Designing a minibinder for a SnoaL-like domain protein

How does a small helical protein cover a surface where greasy side chains, exposed backbone and charged groups lie side by side? That is the problem posed by this site, which spans helix, strand and loop on a SnoaL-like domain-containing protein from Pseudomonadota. All structures and binding effects described here are computed predictions, not laboratory measurements.

The target sequence: MKELTRKMVDAVGDAFNANDIDEVMQYFAPNAIFDHAVGTEEHGVRFQGADVIRGVFSGLFEKVDNVHWETLACGIVANKAYCEYRRTAKHKDGTTEEYLSVDILTFKDGMIVHKDTYYKQRNA

The starting binder, 63 residues long: GAYENMPTARLEALHRVVAQMLRDHQAEMKRTGSNGPDYREMEEMIADQLDVIEREMERRRRQ

The two are predicted to dock like this:
């Protein structure tokens, strides 16, 4: 059984911070789930499967000059990583955003099977 | 683009999934009255994904 390490979690973060969809998608299992912070269900909007998830992050990377997740803290419990970030983005339309967020990443066999995202809402 | 290398049958299946996600999100927003900026931004995100898929499908139809 493959033990989850901080190095594996950091590699995922590096891929996202490169804003490179192909690098990012190397870490997602085919049947992975991404639960967004926004949505009316208790888990938010659920993006089911790597093909759907690819579109979400590809769309984000197309809209920004840069998006970055600065790791503030990260803890690992068994196959889950609890990662606190300062997320910043500069959009191509000139707007910017910055907020604190937490991802709970569940891994199986070195791949993300669940990304569960929470963030501080700063828009009224 | 994002789906340039995806087999056509898989792209068509994905189109059906994402189209349904958009309808579901819009229906939930209406049902619950959840129409604040975050919910509208989510709607836009799903709609943009659907648009990317549809543009790639159109590109293939022209070939």
């Amino acid at each position: 059984m493959k033990e989850l390490t901080r190095k594996m979690v950091d590699a995922v973060g590096d891929a996202f911070n490169a804003n490179d969809i192909d690098e990012v998608m190397q870490y997602f299992a085919p049947n992975a789930i991404f639960d967004h912070a926004v949505g009316t269900e208790e888990h938010g909007v659920r993006f089911q499967g790597a093909d759907v998830i690819r579109g979400v992050f590809s769309g984000l990377f197309e809209k920004v000059d840069n998006v970055h997740w600065e790791t503030l803290a990260c803890g690992i419990v068994a196959n889950k990583a609890y990662c606190e970030y300062r997320r910043t983005a500069k959009h191509k339309d000139g707007t910017t955003e910055e907020y604190l967020s937490v991802d709970i990443l569940t891994f199986k066999d070195g791949m993300i099977v669940h990304k569960d995202t929470y963030y501080k809402q700063r828009n009224a | 683009g994002a789906y340039e290398n995806m087999p056509t049958a898989r792209l068509e299946a994905l189109h059906r999934v994402v189209a349904q996600m958009l309808r579901d999100h819009q229906a939930e927003m209406k049902r619950t009255g959840s129409n604040g900026p975050d919910y509208r931004e989510m709607e836009e995100m799903i709609a943009d994904q659907l648009d990317v898929i549809e543009r790639e499908m159109e590109r293939r139809r022209r070939q």

Each design is made from the running best and compared with it, and only substitutions that improve on it are carried forward. Target residues are identified as such, and all others belong to the binder.

Q49, in the binder's second helix, hydrogen bonds to the backbone of target V52 and rests against target G55. Is Q49N an upgrade? No, the prediction is more of a sidegrade. Asparagine keeps both contacts, so the shorter amide seems to do the same job.

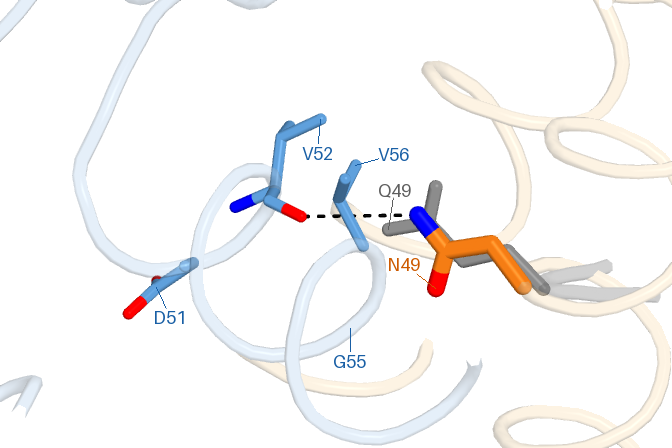
Q49N, with the old side chain in gray, the new one in orange, and target D51, V52, G55 and V56 in blue. Throughout, dashed lines are the polar contacts of just the one model drawn; only those that persist from model to model count as bonds in the text.

Suppose someone swaps in Q49V, giving up that amide and its bond to the target backbone. Would that be an upgrade for binding? Yes, a predicted upgrade, and it becomes the running best. Valine lies against target G55 and V56. A compact nonpolar group probably suits this stretch of helix well enough to outweigh the lost bond, along with contacts lost elsewhere to target V52, T40 and Q121.

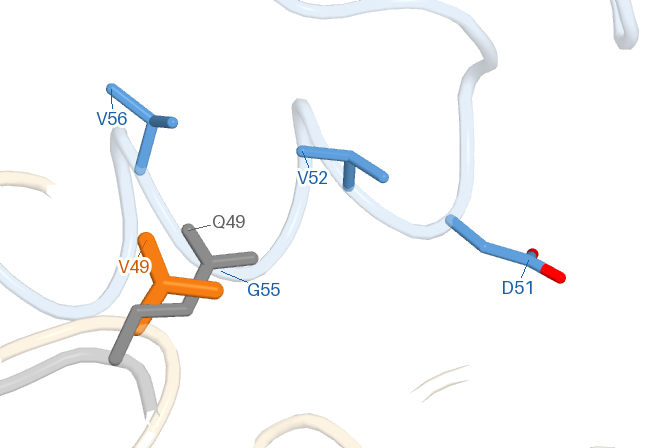
Q49V beside target D51, V52, G55 and V56.

What's the binding outcome of V49L, which lengthens the side chain touching target G55 and V56? A predicted reduction. Leucine keeps only target G55, while Y3, M45 and R55 lose contacts with target R54, H36 and E62 respectively. The extra length may nudge the binder out of position.

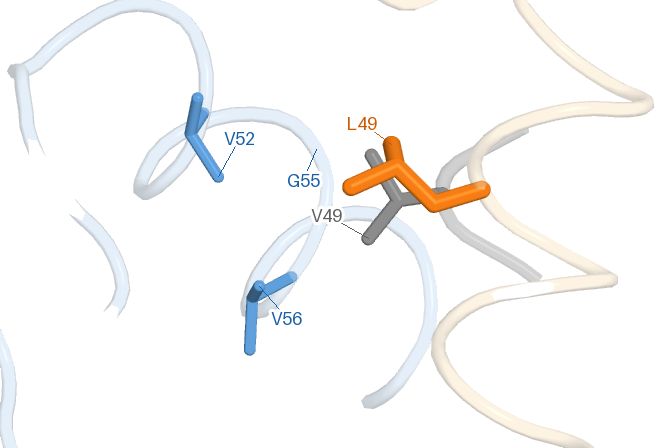
V49L with target V52, G55 and V56.

Y39 touches target T40, and the binder's V52, also in the second helix, only grazes target E62. Is Y39W+V52L an upgrade? Yes, a large upgrade in the model, and both substitutions join the running best. Tryptophan stays against target T40, and leucine reaches target G55 and S58. The added coverage of the target helix is a plausible reason, though neither substitution is tried alone.

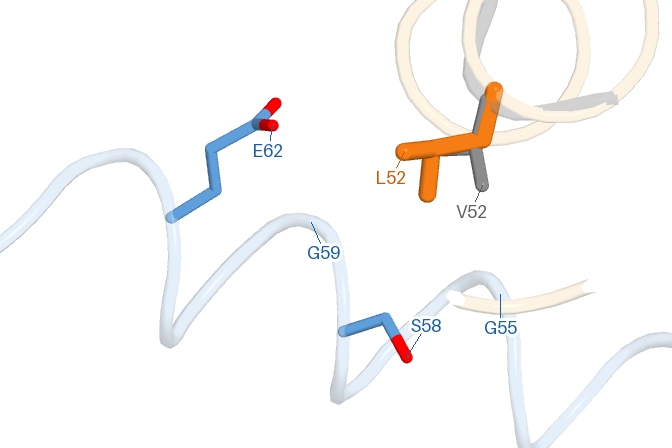
V52L in the binder, near target G55, S58, G59 and E62.

Suppose V49F puts an aromatic ring where valine meets target G55 and V56. Would binding benefit? No, it is computed to be a large downgrade. Phenylalanine keeps those contacts and adds target V52, and P37 gains target N123, but L52 comes away from target G55. The ring may prop the helices apart even as it touches more residues.

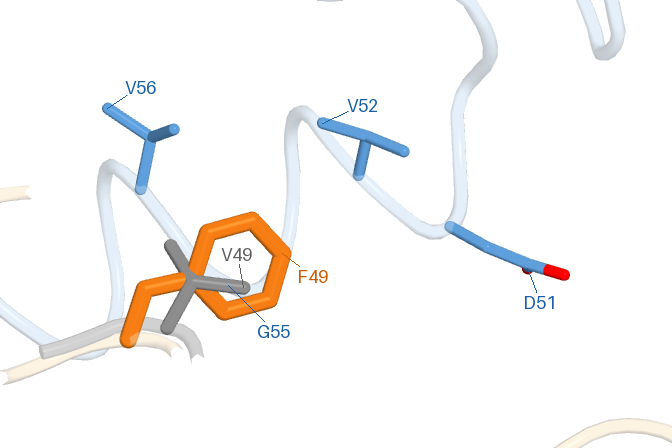
V49F among target D51, V52, G55 and V56.

Y3, in the binder's opening loop, hydrogen bonds to the backbone of target D51 and G55 and leans on target R54 and G55. What's the binding outcome of Y3A? A large predicted reduction, and the model can no longer place the binder reliably. Alanine has neither ring nor hydroxyl, which suggests that tyrosine anchors the loop through one or both.

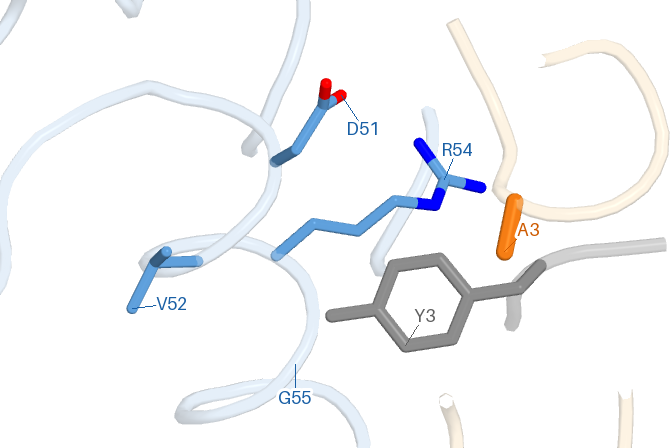
Y3A with target D51, V52, R54 and G55.

Is Y3H+L52T an upgrade, replacing that same tyrosine and the leucine that covers target G55 and S58? No, a severe predicted downgrade, with no dependable bound arrangement. Histidine probably cannot match tyrosine's reach to the backbone, and threonine offers less nonpolar surface than leucine. How the loss divides between them is unknown.

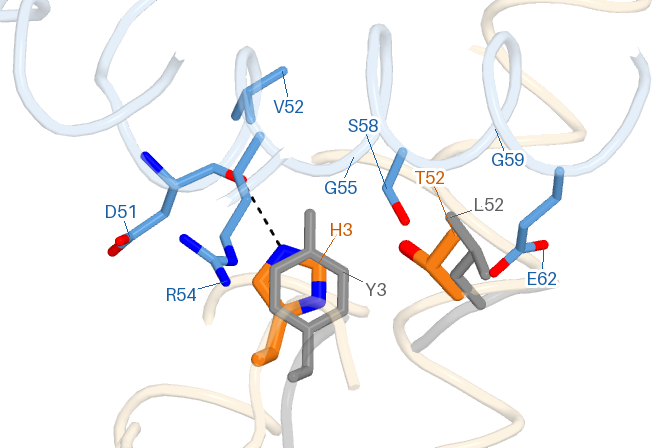
Y3H+L52T along target D51, R54, G55, S58 and E62.

M6, in the opening loop, touches target D51, while M42, in the second helix, sits against target H36, V38 and V45. Suppose someone swaps in M6N+M42L. Would that be an upgrade? No, a modelled downgrade. N6 hydrogen bonds to target D51, and L42 keeps methionine's partners and adds target F47, so the local contacts do not explain the loss. E41 now lies near target E97, and repulsion between them may contribute.

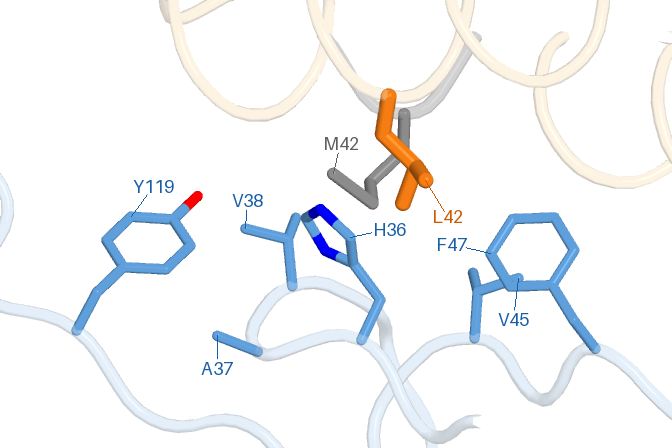
M42L surrounded by target H36, V38, V45 and F47.

What's the binding outcome of V49Y, which sets a phenol in valine's place against target G55 and V56? A steep predicted reduction, leaving the binder's placement uncertain. As with phenylalanine, the likely trouble is a ring too large for the space where the helices meet.

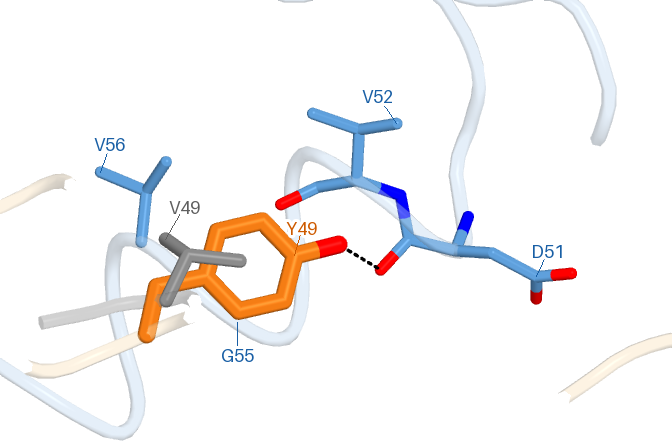
V49Y next to target D51, V52, G55 and V56.

V18, in the first helix, makes only glancing contact with target V52. Is V18A an upgrade? No, it is computed to be a sidegrade. Alanine has no consistent partner on the target, and D38 loses a hydrogen bond to target Q121. Neither contact appears to bear much of the load.

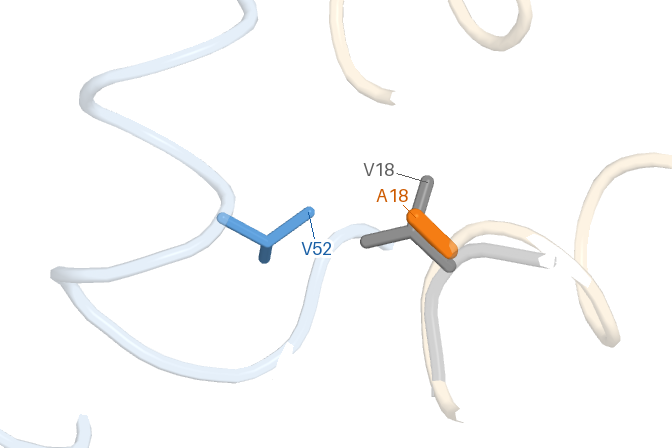
V18A opposite target V52.

Also in the first helix, A9 has no regular target contact and R10 forms a salt bridge with target D51. Suppose A9E+R10K goes in. Would that improve binding? No, the prediction is more of a wash. E9 stays clear of the target and lysine preserves the bridge, though the bond from D38 to target Q121 drops out. Either positive side chain seems adequate here.

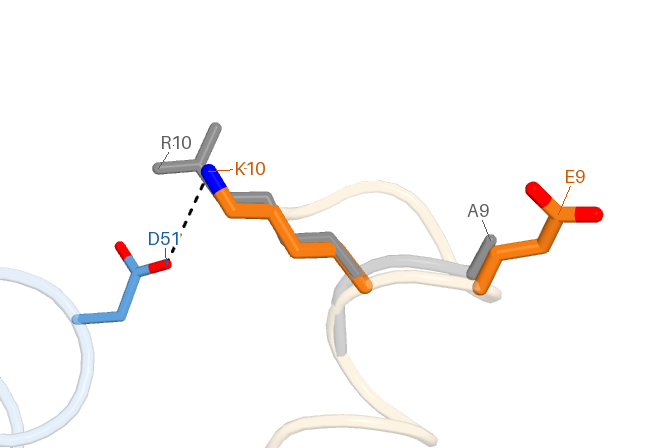
A9E+R10K with target D51.

A2, in the opening loop, hydrogen bonds through its backbone to target R54. What's the binding outcome of A2N? No meaningful shift is predicted. Asparagine instead touches target R54 and S58 and hydrogen bonds to the serine, while E41 comes near the like charge of target E97. The gains and losses may simply cancel.

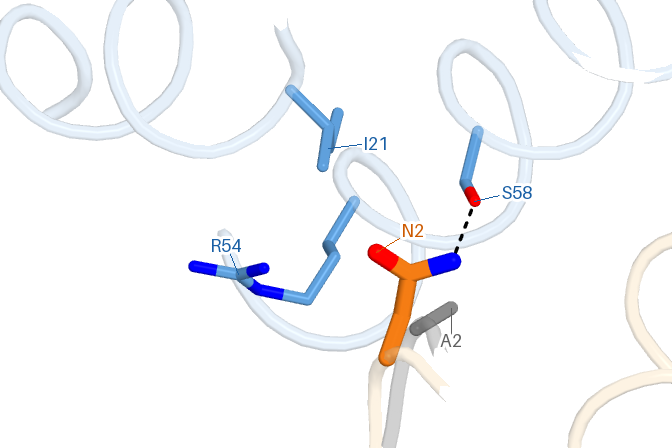
A2N near target I21, R54 and S58.

Is V49N an upgrade, putting a small amide where valine contacts target G55 and V56? No, a predicted downgrade. Asparagine hydrogen bonds to the backbone of target V52 and touches target G55, but loses target V56. Since the two side chains are similar in size, nonpolar contact seems to be worth more here than the hydrogen bond.

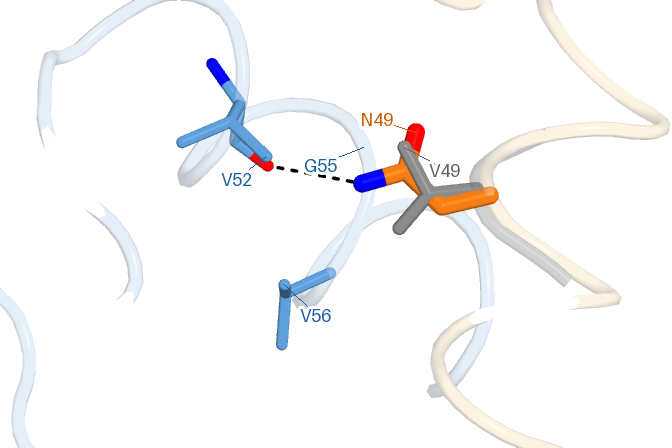
V49N beside target V52, G55 and V56.

E28, in the first helix, rests against T40 in a target loop. Suppose someone swaps in E28D. Would that be an upgrade for binding? Yes, a modelled upgrade, and it becomes the running best. Aspartate keeps the contact and adds a hydrogen bond to target T40, while P37 touches target N123 and E41 hydrogen bonds to it. The charge is unchanged, so the shorter side chain probably positions its carboxylate better.

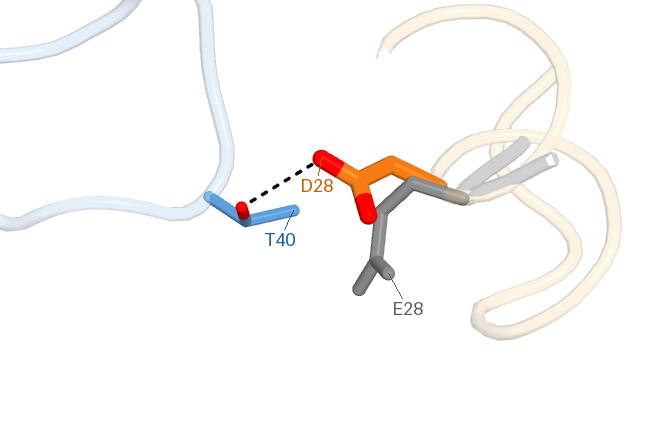
E28D facing target T40.

E44, in the second helix, lies along target K63 and forms a salt bridge with it. What's the binding outcome of E44D? No meaningful shift in the prediction. Aspartate makes no lasting target contact, and E41 loses its bond to target N123. The bridge may be worth little because water competes well for such charges.

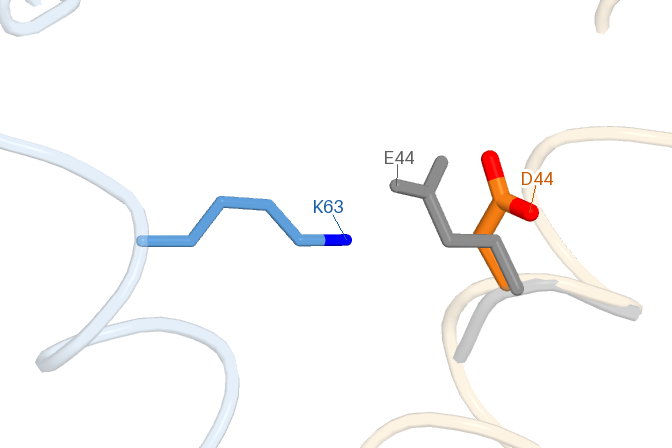
E44D with target K63.

L14, in the first helix, touches target D51 and V52. Is L14N an upgrade? No, more of a sidegrade as modelled. Asparagine stays against target D51 and hydrogen bonds to it, while V18 takes over contact with target V52. Together these may make up for the missing leucine.

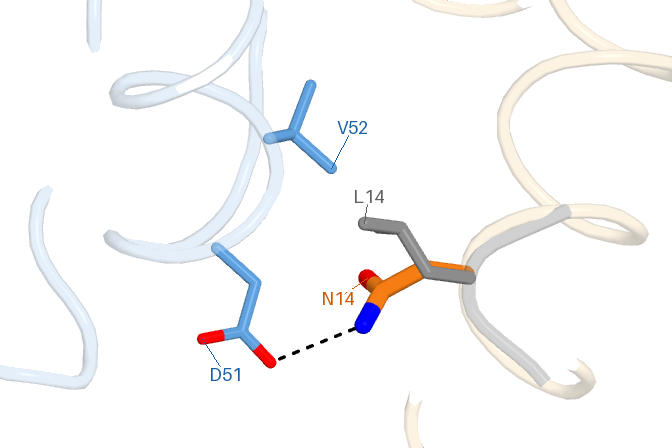
L14N next to target D51 and V52.

Suppose M21Q replaces the first-helix methionine that lies against target F47. Would that be an upgrade? No, it is expected to be a wash. Glutamine still meets the ring and adds a hydrogen bond to the backbone of target R46. That bond may just repay the cost of taking an amide out of water.

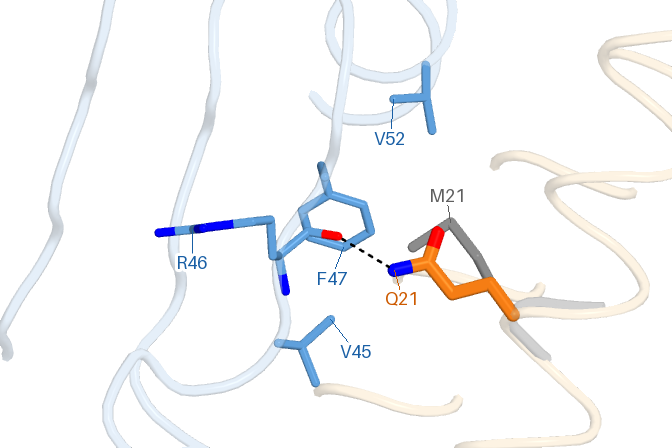
M21Q alongside target V45, R46, F47 and V52.

E41 hydrogen bonds to target N123, and E44 pairs with target K63. What's the binding outcome of E41L+E44M, which makes both second-helix positions nonpolar? No meaningful computed shift. L41 only brushes target Y119, as M44 does target K63. Contacts appear elsewhere with target Q121 and F34, while others with target V52, F47 and V56 disappear. The new side chains probably bury too little surface to help.

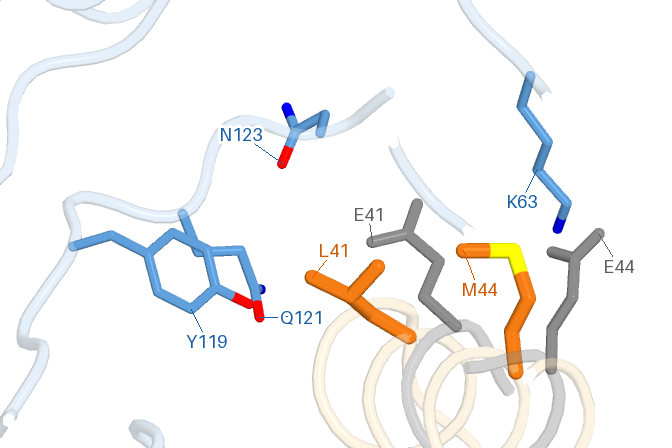
E41L+E44M with target K63, Y119, Q121 and N123.

M21 contacts target F47, and D38, early in the second helix, touches target V38 and Q121. Is M21F+D38Y an upgrade? No, a predicted downgrade. Both rings keep the old partners, with F21 adding target V45 and Y38 adding target Y119 and A124. However, L14 loses target V52, P37 loses target N123, and E41 moves its hydrogen bond from target N123 to target Y119. The bulk of either ring, or both, may disturb the wider fit.

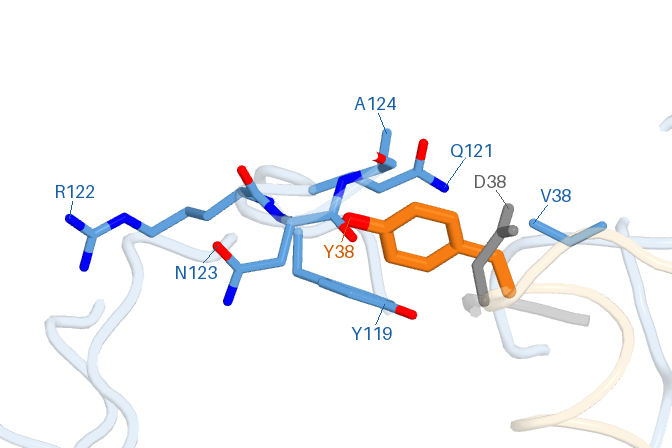
D38Y among target V38, Y119, Q121, N123 and A124.

Which design comes out best overall? The one carrying E28D+Y39W+Q49V+V52L, which is predicted to bind far better than the start and has a confidently modelled interface.

Its sequence: GAYENMPTARLEALHRVVAQMLRDHQADMKRTGSNGPDWREMEEMIADVLDLIEREMERRRRQ

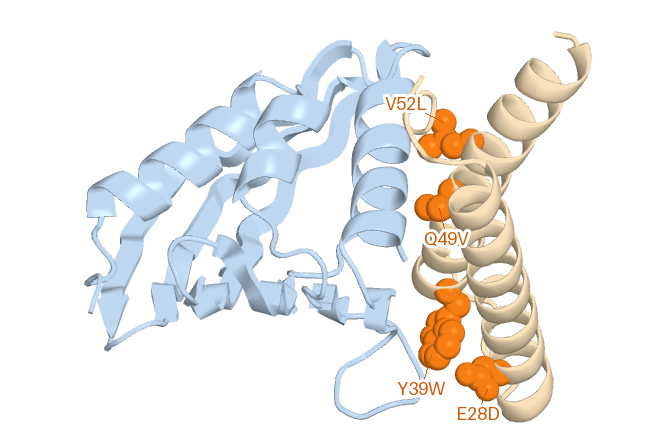
The whole final complex, with the target in pale blue, the binder in pale orange and the side chains that differ from the start as orange spheres.

So what does this target want from a binder? The predictions favor a close fit around target G55, where the lack of a side chain lets the binder approach the helix backbone. That means tyrosine at binder position 3, bonding to that backbone, and compact, nonpolar valine at 49. Leucine at 52 and tryptophan at 39 are favored as a pair, and aspartate is preferred to glutamate at 28, beside target T40. In the best model, M21, M42, M45 and I46 gather around target F47, while R10, D48 and R55 pair with target D51, K63 and E62, though several of these binder positions are never varied.

The predictions tolerate the substitutions tried at binder positions 2, 9, 10, 14, 18, 41 and 44, as well as glutamine at 21. They weigh most heavily against removing Y3 or placing an aromatic ring at 49, and also against leucine or an amide at 49 and the pairs M6N+M42L and M21F+D38Y. On this surface, they favor side chains that fit the available space over those that merely touch more of the target.